# Shaping a nanobody against a clostridial carbohydrate-binding protein

How does a binder hold on to a surface made largely of β-strands, where acidic and polar side chains alternate with small hydrophobic ones? Polar groups that give up their water need new partners, while the carbon between them needs a close-fitting cover. That is the problem posed by this site on a carbohydrate-binding protein from Clostridia, possibly one domain of a larger chain.

Target sequence: MFRLPTAQRRIEKRQTAQIDHGISITPMPITMNEEVTITYDGHLAQNNAQAVYLHVGSGDVRSWENVQDIQMEKVNDAWVANIVPTDSRLNFCFHDGANNWDNNYNLNWSVTVHNGRQI

Starting nanobody: QVQLQESGGGLVQAGGSLRLSCAASGRTSRIRSIGWFRQAPGKEREFVATVLLSTGVIVYADFVKGRFTLSRDNAKNMVYLQMNSLKPEDTAVYYCGAKEGITGFTKAERYDYWGQGTQVTVSS

This is the structural model for those sequences.
Amino acid sequence: MFRLPTAQRRIEKRQTAQIDHGISITPMPITMNEEVTITYDGHLAQNNAQAVYLHVGSGDVRSWENVQDIQMEKVNDAWVANIVPTDSRLNFCFHDGANNWDNNYNLNWSVTVHNGRQI
Amino acid sequence: QVQLQESGGGLVQAGGSLRLSCAASGRTSRIRSIGWFRQAPGKEREFVATVLLSTGVIVYADFVKGRFTLSRDNAKNMVYLQMNSLKPEDTAVYYCGAKEGITGFTKAERYDYWGQGTQVTVSS
């Protein structure tokens, strides 16, 4: 069954959120099973990293689940990824694939993912 | 299953403007991004700009530097590229591309559908 991009019309009215130095999320709030765009221009980008990966997981901020590395795409001086969250929380940070990390002084970043159909 | 047709190319003097159009038809509901690439003789197809349709985020290549603006008309299934302050190095065939996947939106090899291209020639 085709799923129409239901967020497309809503997102024209929803906002990008700046959640820290060099990180933008579109849209906020994040809805489970709908696409979200993450833009990064923090210190890895400022130091001319040849690649940036979004290191992302779900679950408890101290015990991540389903951890993935998603290669971001360089656009101007920023890096961009489009993802589909499938759980109630995104925990994330960034690295360049060469063991350099931007992880918020080991605190990382964490945002709530909403149920979409709110029960 | 998706057809793309570009128009609006032509010859223009440096500093001038052109507006390219891309008409999309067919089974467009699975398309996740539509954008523009260009190809000069002897070079590979180069990313120019694209829109991530589900989030509305528009991304541009470095060389655009605010000179080009991508826009869309969803009612008409049209995507536009307004090109201002054109330079001779912008001379190329411009292609509209569309892709179904959510990653690789700046990579020509990840696009599934292409138009025939429209020539843009910028004279000094």
């Amino acid at each position: 069954m085709f799923r129409l991009p239901t967020a497309q019309r809503r997102i024209e009215k929803r906002q990008t959120a700046q959640i820290d130095h060099g990180i933008s999320i579109t849209p906020m709030p994040i809805t489970m099973n709908e696409e979200v765009t993450i833009t990064y221009d923090g210190h890895l980008a400022q130091n001319n990293a040849q690649a940036v990966y979004l290191h992302v997981g779900s679950g408890d901020v101290r015990s991540w689940e389903n951890v993935q590395d998603i290669q971001m795409e360089k656009v101007n001086d920023a890096w961009v990824a489009n993802i589909v969250p499938t759980d109630s929380r995104l925990n994330f940070c960034f690295h360049d694939g060469a063991n350099n990390w931007d992880n918020n002084y080991n605190l990382n970043w964490s945002v709530t993912v909403h149920n979409g159909r709110q029960i | 299953q998706v057809q793309l047709q570009e128009s609006g190319g032509g010859l223009v003097q440096a500093g001038g403007s052109l507006r390219l159009s891309c008409a999309a038809s067919g089974r467009t509901s699975r398309i996740r991004s539509i954008g523009w690439f260009r190809q000069a003789p002897g070079k590979e197809r180069e990313f120019v700009a694209t829109v991530l349709l589900s989030t509305g985020v528009i991304v541009y290549a470095d060389f655009v530097k605010g000179r080009f603006t991508l826009s869309r008309d969803n009612a008409k299934n049209m995507v536009y590229l307004q090109m201002n302050s054109l330079k001779p190095e912008d001379t190329a065939v411009y292609y509209c591309g569309a892709k179904e996947g959510i990653t690789g939106f700046t990579k020509a090899e990840r696009y599934d559908y292409w138009g025939q291209g429209t020539q843009v020639t910028v004279s000094s």

Numbering runs sequentially along each chain and follows no antibody scheme. All structures and outcomes here are computed, and no experiment supports them.

At the start, the binder's CDR1 loop offers Arg32 to the target's Glu35, CDR2 lies across the target's Thr26 and Thr37, and CDR3 hydrogen-bonds to the target's Glu73. Each candidate mutates the best design so far and is compared with it. Only improvements are carried forward.

## 1. Position 54

Could serine 54 to phenylalanine cost the binder some of its predicted grip?

Result: Yes, the predicted grip loosens greatly. Ser54, in CDR2, hydrogen-bonds to the target's Glu35 and rests against it. With phenylalanine, no reliable binding pose emerges. A large ring probably fits poorly where a small polar group meets a carboxylate.

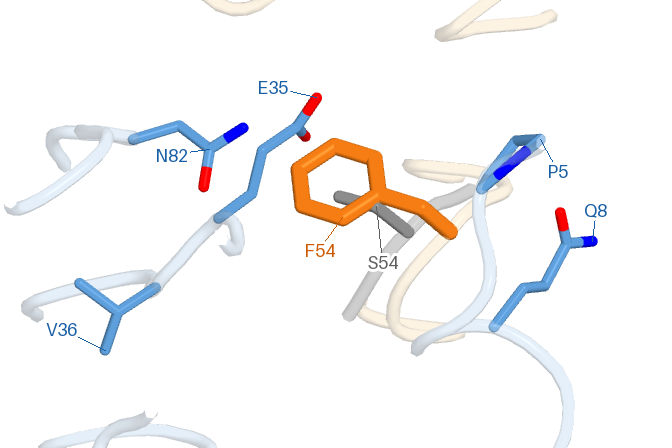
Serine 54 to phenylalanine, overlaid on the earlier pose near the target's Glu35 and Val36, with the old side chain gray, the new one orange and target residues blue. Here and below, any dashes link polar atoms that lie close in one sampled model; only those that persist from model to model count as bonds in the text.

## 2. Positions 27 and 105

How do arginine 27 to serine and phenylalanine 105 to leucine rate as modifications?

Result: Very harmful to predicted binding, most likely. Arg27, in CDR1, has no lasting contact, whereas Phe105, in CDR3, lies against the target's Glu73 and Val80. The candidate has no dependable pose. Losing the ring is the natural suspect, but this pair cannot establish that.

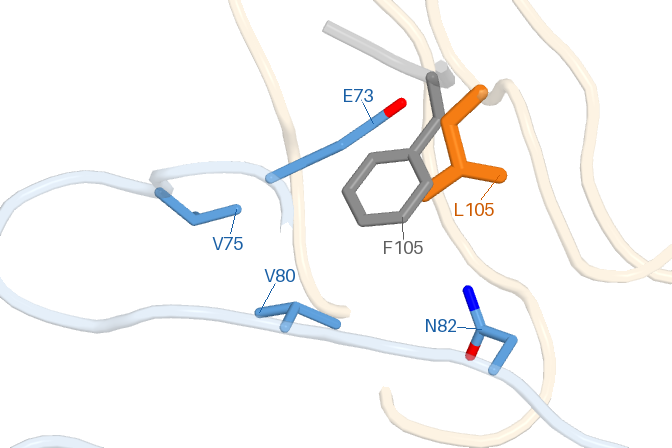
Phenylalanine 105 to leucine beside the target's Glu73, Val75 and Val80.

## 3. Positions 53 and 57

Is predicted binding preserved, improved or reduced after leucine 53 to methionine and valine 57 to alanine?

Result: Sharply reduced, in the prediction. Within CDR2, Leu53 makes no consistent contact, while Val57 covers the target's Thr26 and Thr37. The model cannot place this candidate confidently. Alanine may be too short to cover the threonines, although methionine could share the blame.

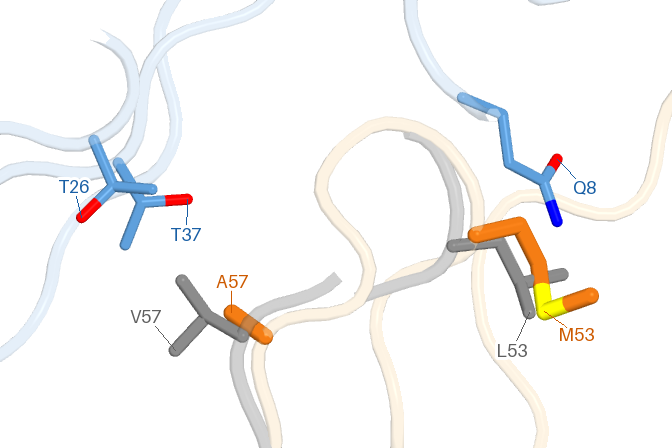
Valine 57 to alanine and leucine 53 to methionine, overlaid on the earlier pose near the target's Thr26 and Thr37.

## 4. Position 102

Does isoleucine 102 to glycine undermine what the best design so far does well?

Result: Yes, it undermines predicted binding. Ile102, in CDR3, nestles against the target's Glu35 and Ile83, and without it the pose becomes uncertain. Glycine removes a hydrophobic side chain and frees the backbone, either of which could unsettle the loop.

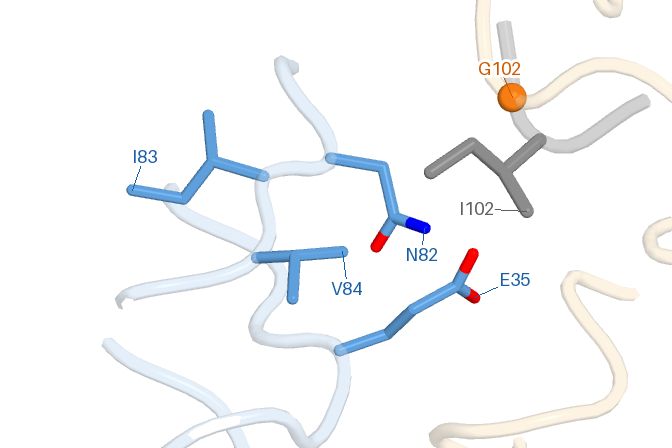
Isoleucine 102 to glycine near the target's Glu35, Asn82 and Ile83.

## 5. Positions 30 and 103

What do arginine 30 to histidine and threonine 103 to asparagine do to binding?

Result: They greatly enhance predicted binding, and both are carried forward. Thr103, in CDR3, only grazes the target's Glu73 and Asn82. Asparagine settles against Asn82 and hydrogen-bonds to its backbone, a natural role for an amide. The binder's Ile102 also reaches Asn82, and its Asn77 bonds to the backbone of the target's Met1 and Phe2. Position 30, in CDR1, has no stable contact before or after, but an indirect contribution remains possible.

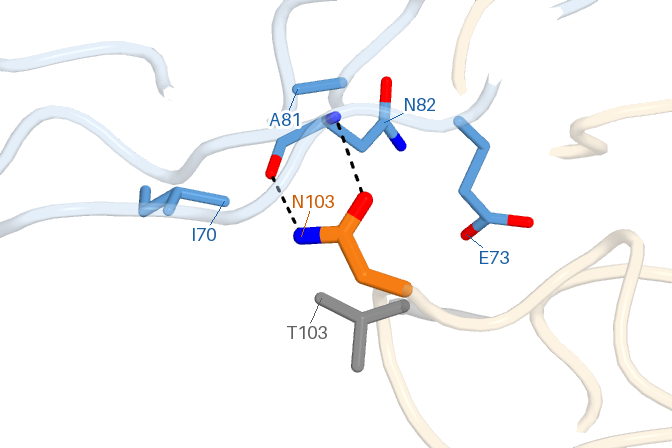
Threonine 103 to asparagine near the target's Glu73, Ala81 and Asn82.

## 6. Positions 54 and 103

Could serine 54 to alanine with asparagine 103 to leucine loosen the predicted grip?

Result: Yes, the modelled grip loosens severely. Neither replacement has a side chain that can hydrogen-bond, as Ser54 does to the target's Glu35 and Asn103 does to the backbone of its Asn82. No convincing pose remains, and the two effects cannot be separated.

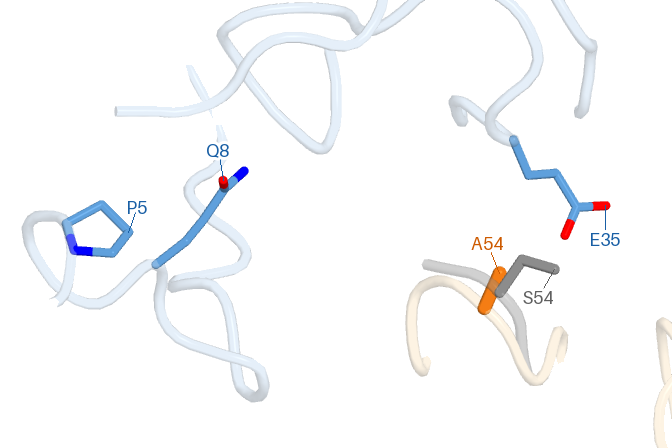
Serine 54 to alanine near the target's Pro5, Gln8 and Glu35.

## 7. Position 103

How does asparagine 103 to histidine rate as a modification?

Result: Neutral for predicted binding, most likely, so asparagine stays. Histidine gives up the contacts with the target's Asn82 and leans on its Ile70 instead. The hydrogen bond is evidently replaceable, perhaps because the new packing compensates.

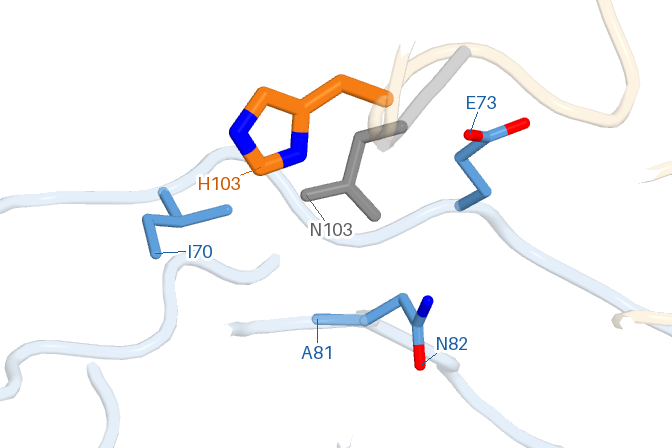
Asparagine 103 to histidine near the target's Ile70 and Asn82.

## 8. Positions 34 and 102

Is predicted binding preserved, improved or reduced after isoleucine 34 to methionine and isoleucine 102 to leucine?

Result: Improved, in the prediction, and both mutations are kept. Each retains its partners: the target's Phe2 for position 34 in CDR1, and its Glu35, Asn82, Ile83 and Val84 for position 102. The binder's Leu52 gains packing on the target's Thr37, while its Ser54 loses the bond to Glu35 and its Val79 leaves Phe2. Shape may matter, but these contacts do not clearly explain the gain.

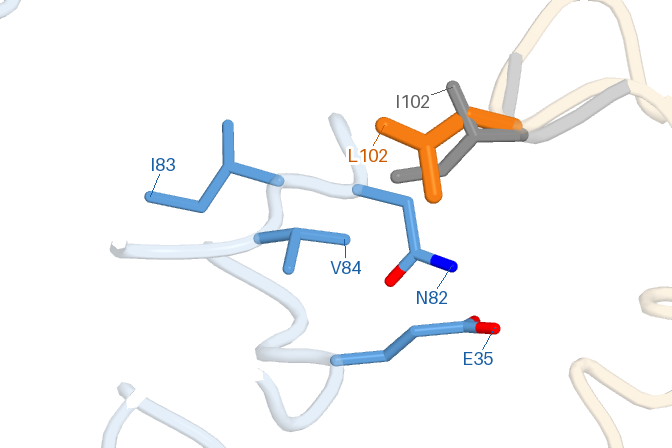
Isoleucine 102 to leucine among the target's Glu35, Asn82, Ile83 and Val84.

## 9. Positions 32 and 106

Do arginine 32 to tyrosine and threonine 106 to asparagine undermine the best design so far?

Result: Yes, they badly undermine predicted binding. Arg32 forms a salt bridge with the target's Glu35, and Thr106, in CDR3, bonds to its Glu73 through both backbone and side chain. The candidate finds no trustworthy pose. Tyrosine lacks the charge and asparagine changes the hydrogen-bond geometry, so either could be responsible.

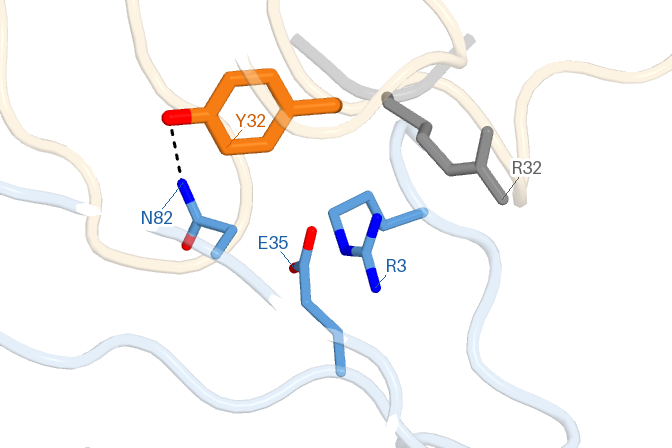
Arginine 32 to tyrosine near the target's Arg3, Glu35 and Asn82.

## 10. Position 53

What does leucine 53 to tyrosine do to binding?

Result: It impairs predicted binding. In the best design so far, Leu53 rests on the target's Phe2. Tyrosine keeps no regular contact and the binder shifts, although its Ser54 regains the bond to the target's Glu35. The longer, rigid side chain may not fit where leucine does.

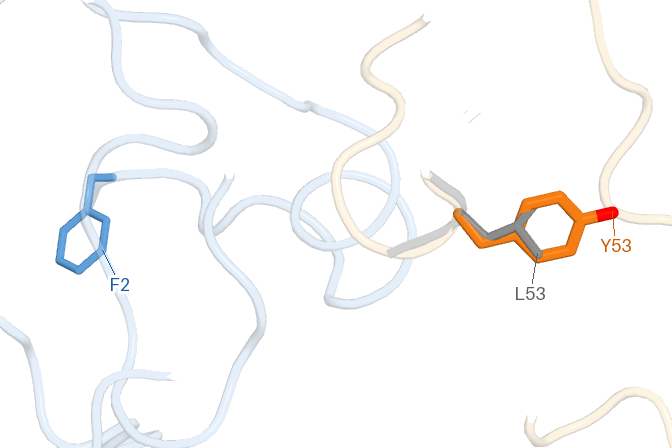
Leucine 53 to tyrosine near the target's Phe2.

## 11. Positions 53 and 57

Could leucine 53 to isoleucine with valine 57 to arginine cost the binder some predicted grip?

Result: Yes, the computed grip becomes much weaker. Ile53 leaves the target's Phe2 and merely brushes its Ile11. Arg57 abandons the target's Thr26 and Thr37 to bond with Thr39. The pose moves, and the binder's Thr55 stops packing on Thr37. New hydrogen bonds apparently cannot repay the lost fit, whichever mutation drives the shift.

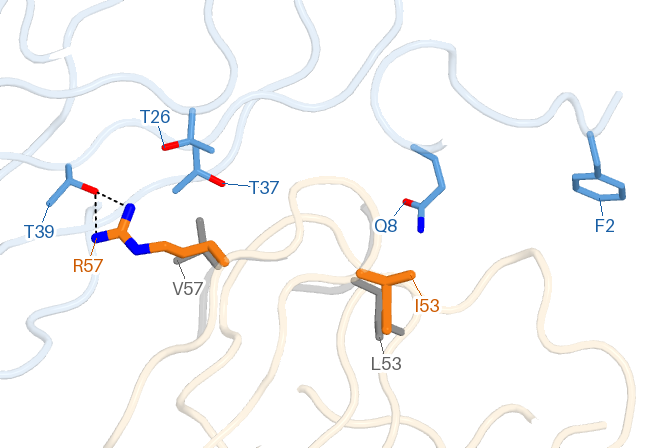
Valine 57 to arginine and leucine 53 to isoleucine near the target's Phe2, Thr26, Thr37 and Thr39.

## 12. Position 52

How does leucine 52 to arginine rate as a modification?

Result: Harmful to predicted binding, most likely. This CDR2 position trades packing on the target's Thr37 for contact with Asn82 and a salt bridge to Glu35. Despite added hydrogen bonds nearby, the binder's Arg32 and Ser54 stop packing on Glu35, and its Thr55 leaves the target's Thr26. A second arginine may compete for an acid that already has a partner.

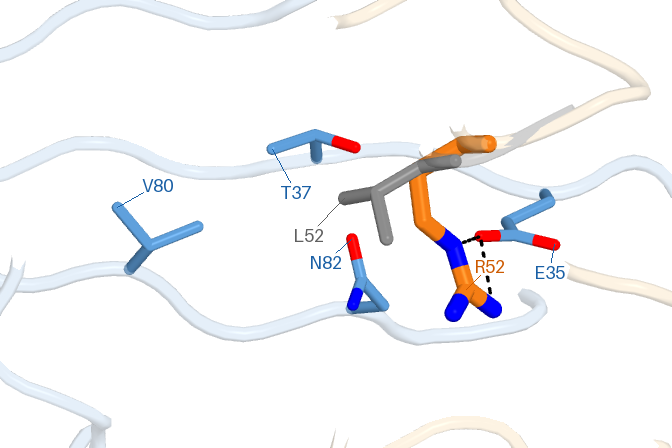
Leucine 52 to arginine near the target's Glu35, Thr37 and Asn82.

## 13. Position 57

Is predicted binding preserved, improved or reduced after valine 57 to serine?

Result: Greatly reduced, in the prediction. Serine scarcely reaches the target's Thr26 and Thr37, and the binder's Thr55 again loses its packing on Thr37. Hydrogen bonds gained elsewhere do not compensate. Threonines carry methyl groups as well as hydroxyls, and this pair seems to favor a compact hydrophobic cover, consistent with the alanine and arginine candidates.

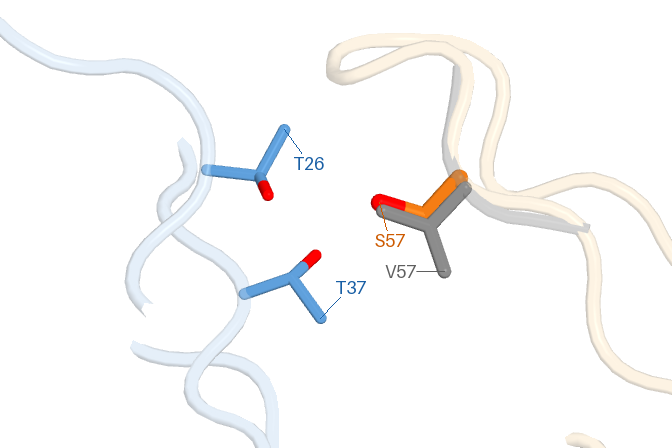
Valine 57 to serine beside the target's Thr26 and Thr37.

## 14. Position 105

Does phenylalanine 105 to leucine, on its own, undermine the best design so far?

Result: Yes, it strongly undermines predicted binding. The backbone bond to the target's Glu73 survives, but packing on Glu73 and Val80 disappears. The binder's Leu52 and Thr55 also lose packing on the target's Thr37. The broad ring appears to provide support that leucine cannot, which strengthens the suspicion raised by candidate 2.

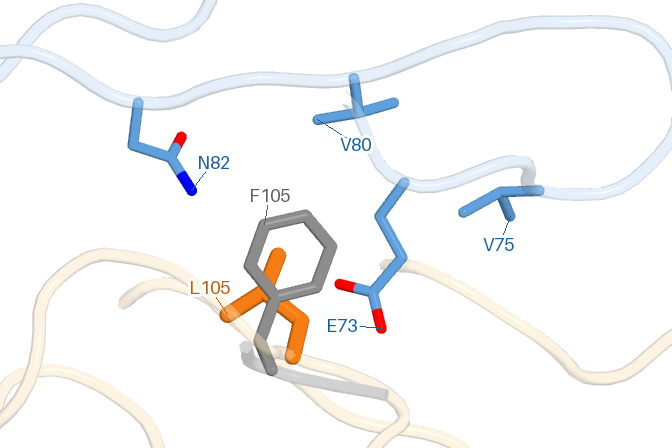
Phenylalanine 105 to leucine near the target's Glu73, Val80 and Asn82.

## 15. Position 34

What does methionine 34 to valine do to binding?

Result: It leaves predicted binding about unchanged, and methionine stays. Valine still meets the target's Phe2, and the binder gains contacts with the target's Arg3, Leu4 and Glu35. This position seems to accept hydrophobic side chains of different sizes.

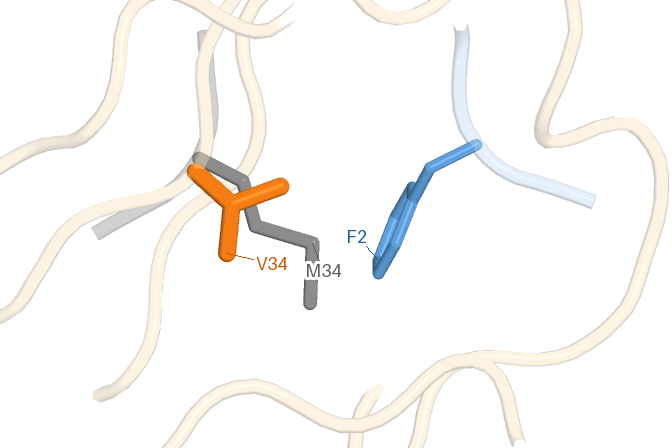
Methionine 34 to valine beside the target's Phe2.

## 16. Positions 28 and 104

Could threonine 28 to tryptophan with glycine 104 to tyrosine loosen the predicted grip?

Result: Yes, the modelled grip loosens considerably. Thr28, in CDR1, skims the target's Met1 and Phe2, while tryptophan finds no lasting partner. Tyr104, in CDR3, keeps glycine's backbone bond to the target's Glu73 but adds no packing, and the pose shifts. Either ring may be hard to accommodate.

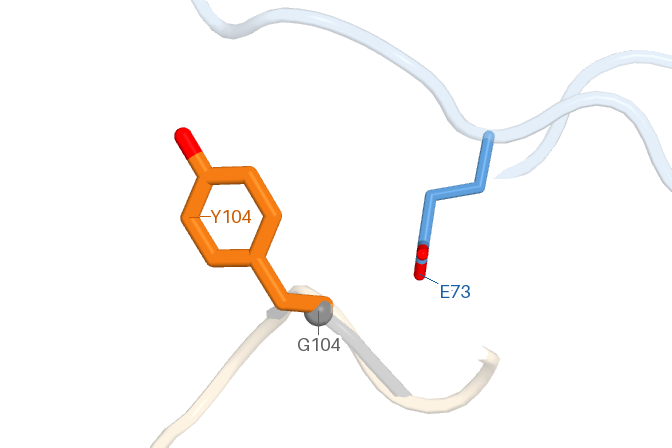
Glycine 104 to tyrosine beside the target's Glu73.

## 17. Position 32

How does arginine 32 to valine rate as a modification?

Result: Very harmful to predicted binding, most likely. Short, uncharged valine loses the salt bridge and makes only glancing contact with the target's Arg3, Glu35 and Asn82. Arginine's reach and charge probably both matter, which also fits the tyrosine candidate.

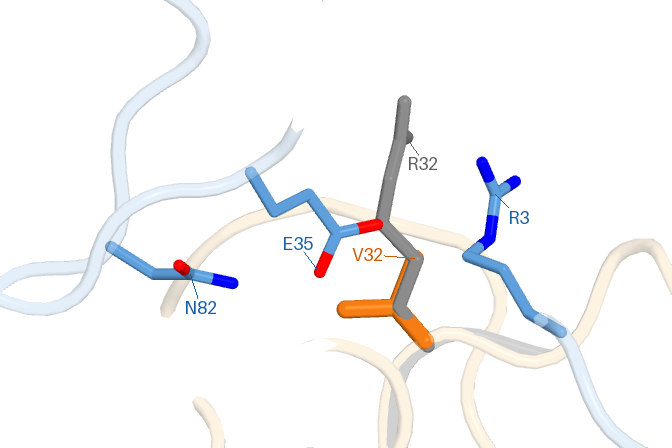
Arginine 32 to valine near the target's Arg3, Glu35 and Asn82.

## 18. Position 52

Is predicted binding preserved, improved or reduced after leucine 52 to phenylalanine?

Result: Greatly improved, in the prediction, and the mutation is kept. Phenylalanine retains leucine's contact with the target's Thr37 and extends across Val80 and Asn82. The ring plausibly fills spare room without introducing arginine's charge. The gain comes even though the binder's Arg32 stops packing on the target's Glu35, keeping only the salt bridge, and its Asp62 approaches the like-charged Asp77 while bonding to the backbone of the target's Asn76.

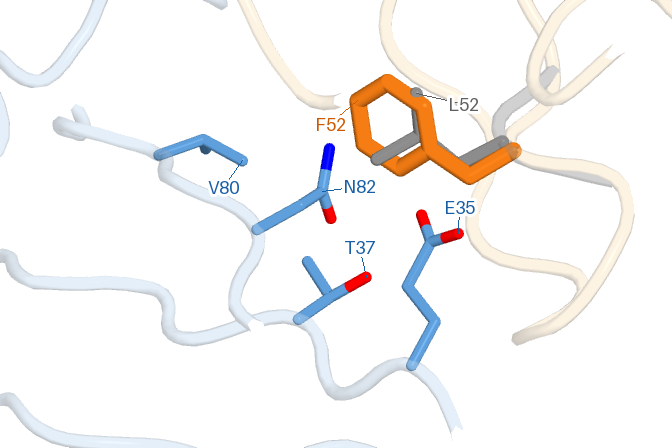
Leucine 52 to phenylalanine near the target's Thr37, Val80 and Asn82.

## The resulting design and what the target favors

Candidate 18 is the best overall, with a confidently modelled interface and far better predicted binding than the start. It carries His30, Met34, Phe52, Leu102 and Asn103.

Final sequence: QVQLQESGGGLVQAGGSLRLSCAASGRTSHIRSMGWFRQAPGKEREFVATVFLSTGVIVYADFVKGRFTLSRDNAKNMVYLQMNSLKPEDTAVYYCGAKEGLNGFTKAERYDYWGQGTQVTVSS

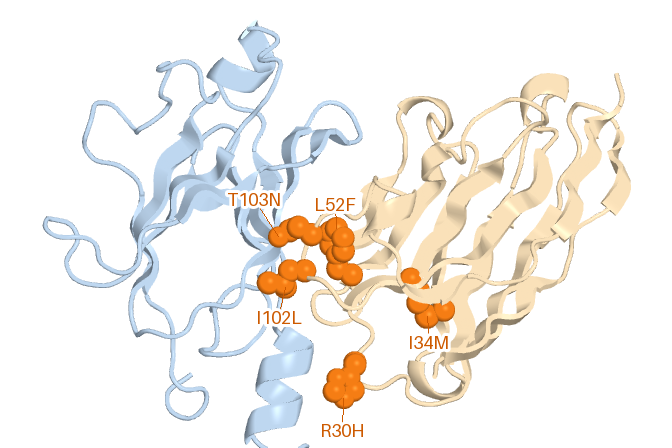
The whole final complex, with the target pale blue, the binder pale orange and side chains that differ from the start as orange spheres.

The predictions favor fitted hydrophobic side chains on the binder: aromatic rings at 52 and 105, both reaching the target's Val80, valine at 57 over the target's threonines, and leucine or isoleucine at 102 against its Ile83. Around them, the binder's Arg32 pairs with the target's Glu35, its Thr55 bonds to Thr37, and its residues 104 to 106 hold Glu73 largely through their backbone. Binder position 103 accepts asparagine or histidine, and position 34 accepts methionine or valine.

The same predictions argue against bulky rings at binder positions 53 and 54, arginine at 52, removing the charge at 32, and shrinking the side chains at 57, 102 or 105. At this site, an extra hydrogen bond or salt bridge is a poor trade when it costs close packing.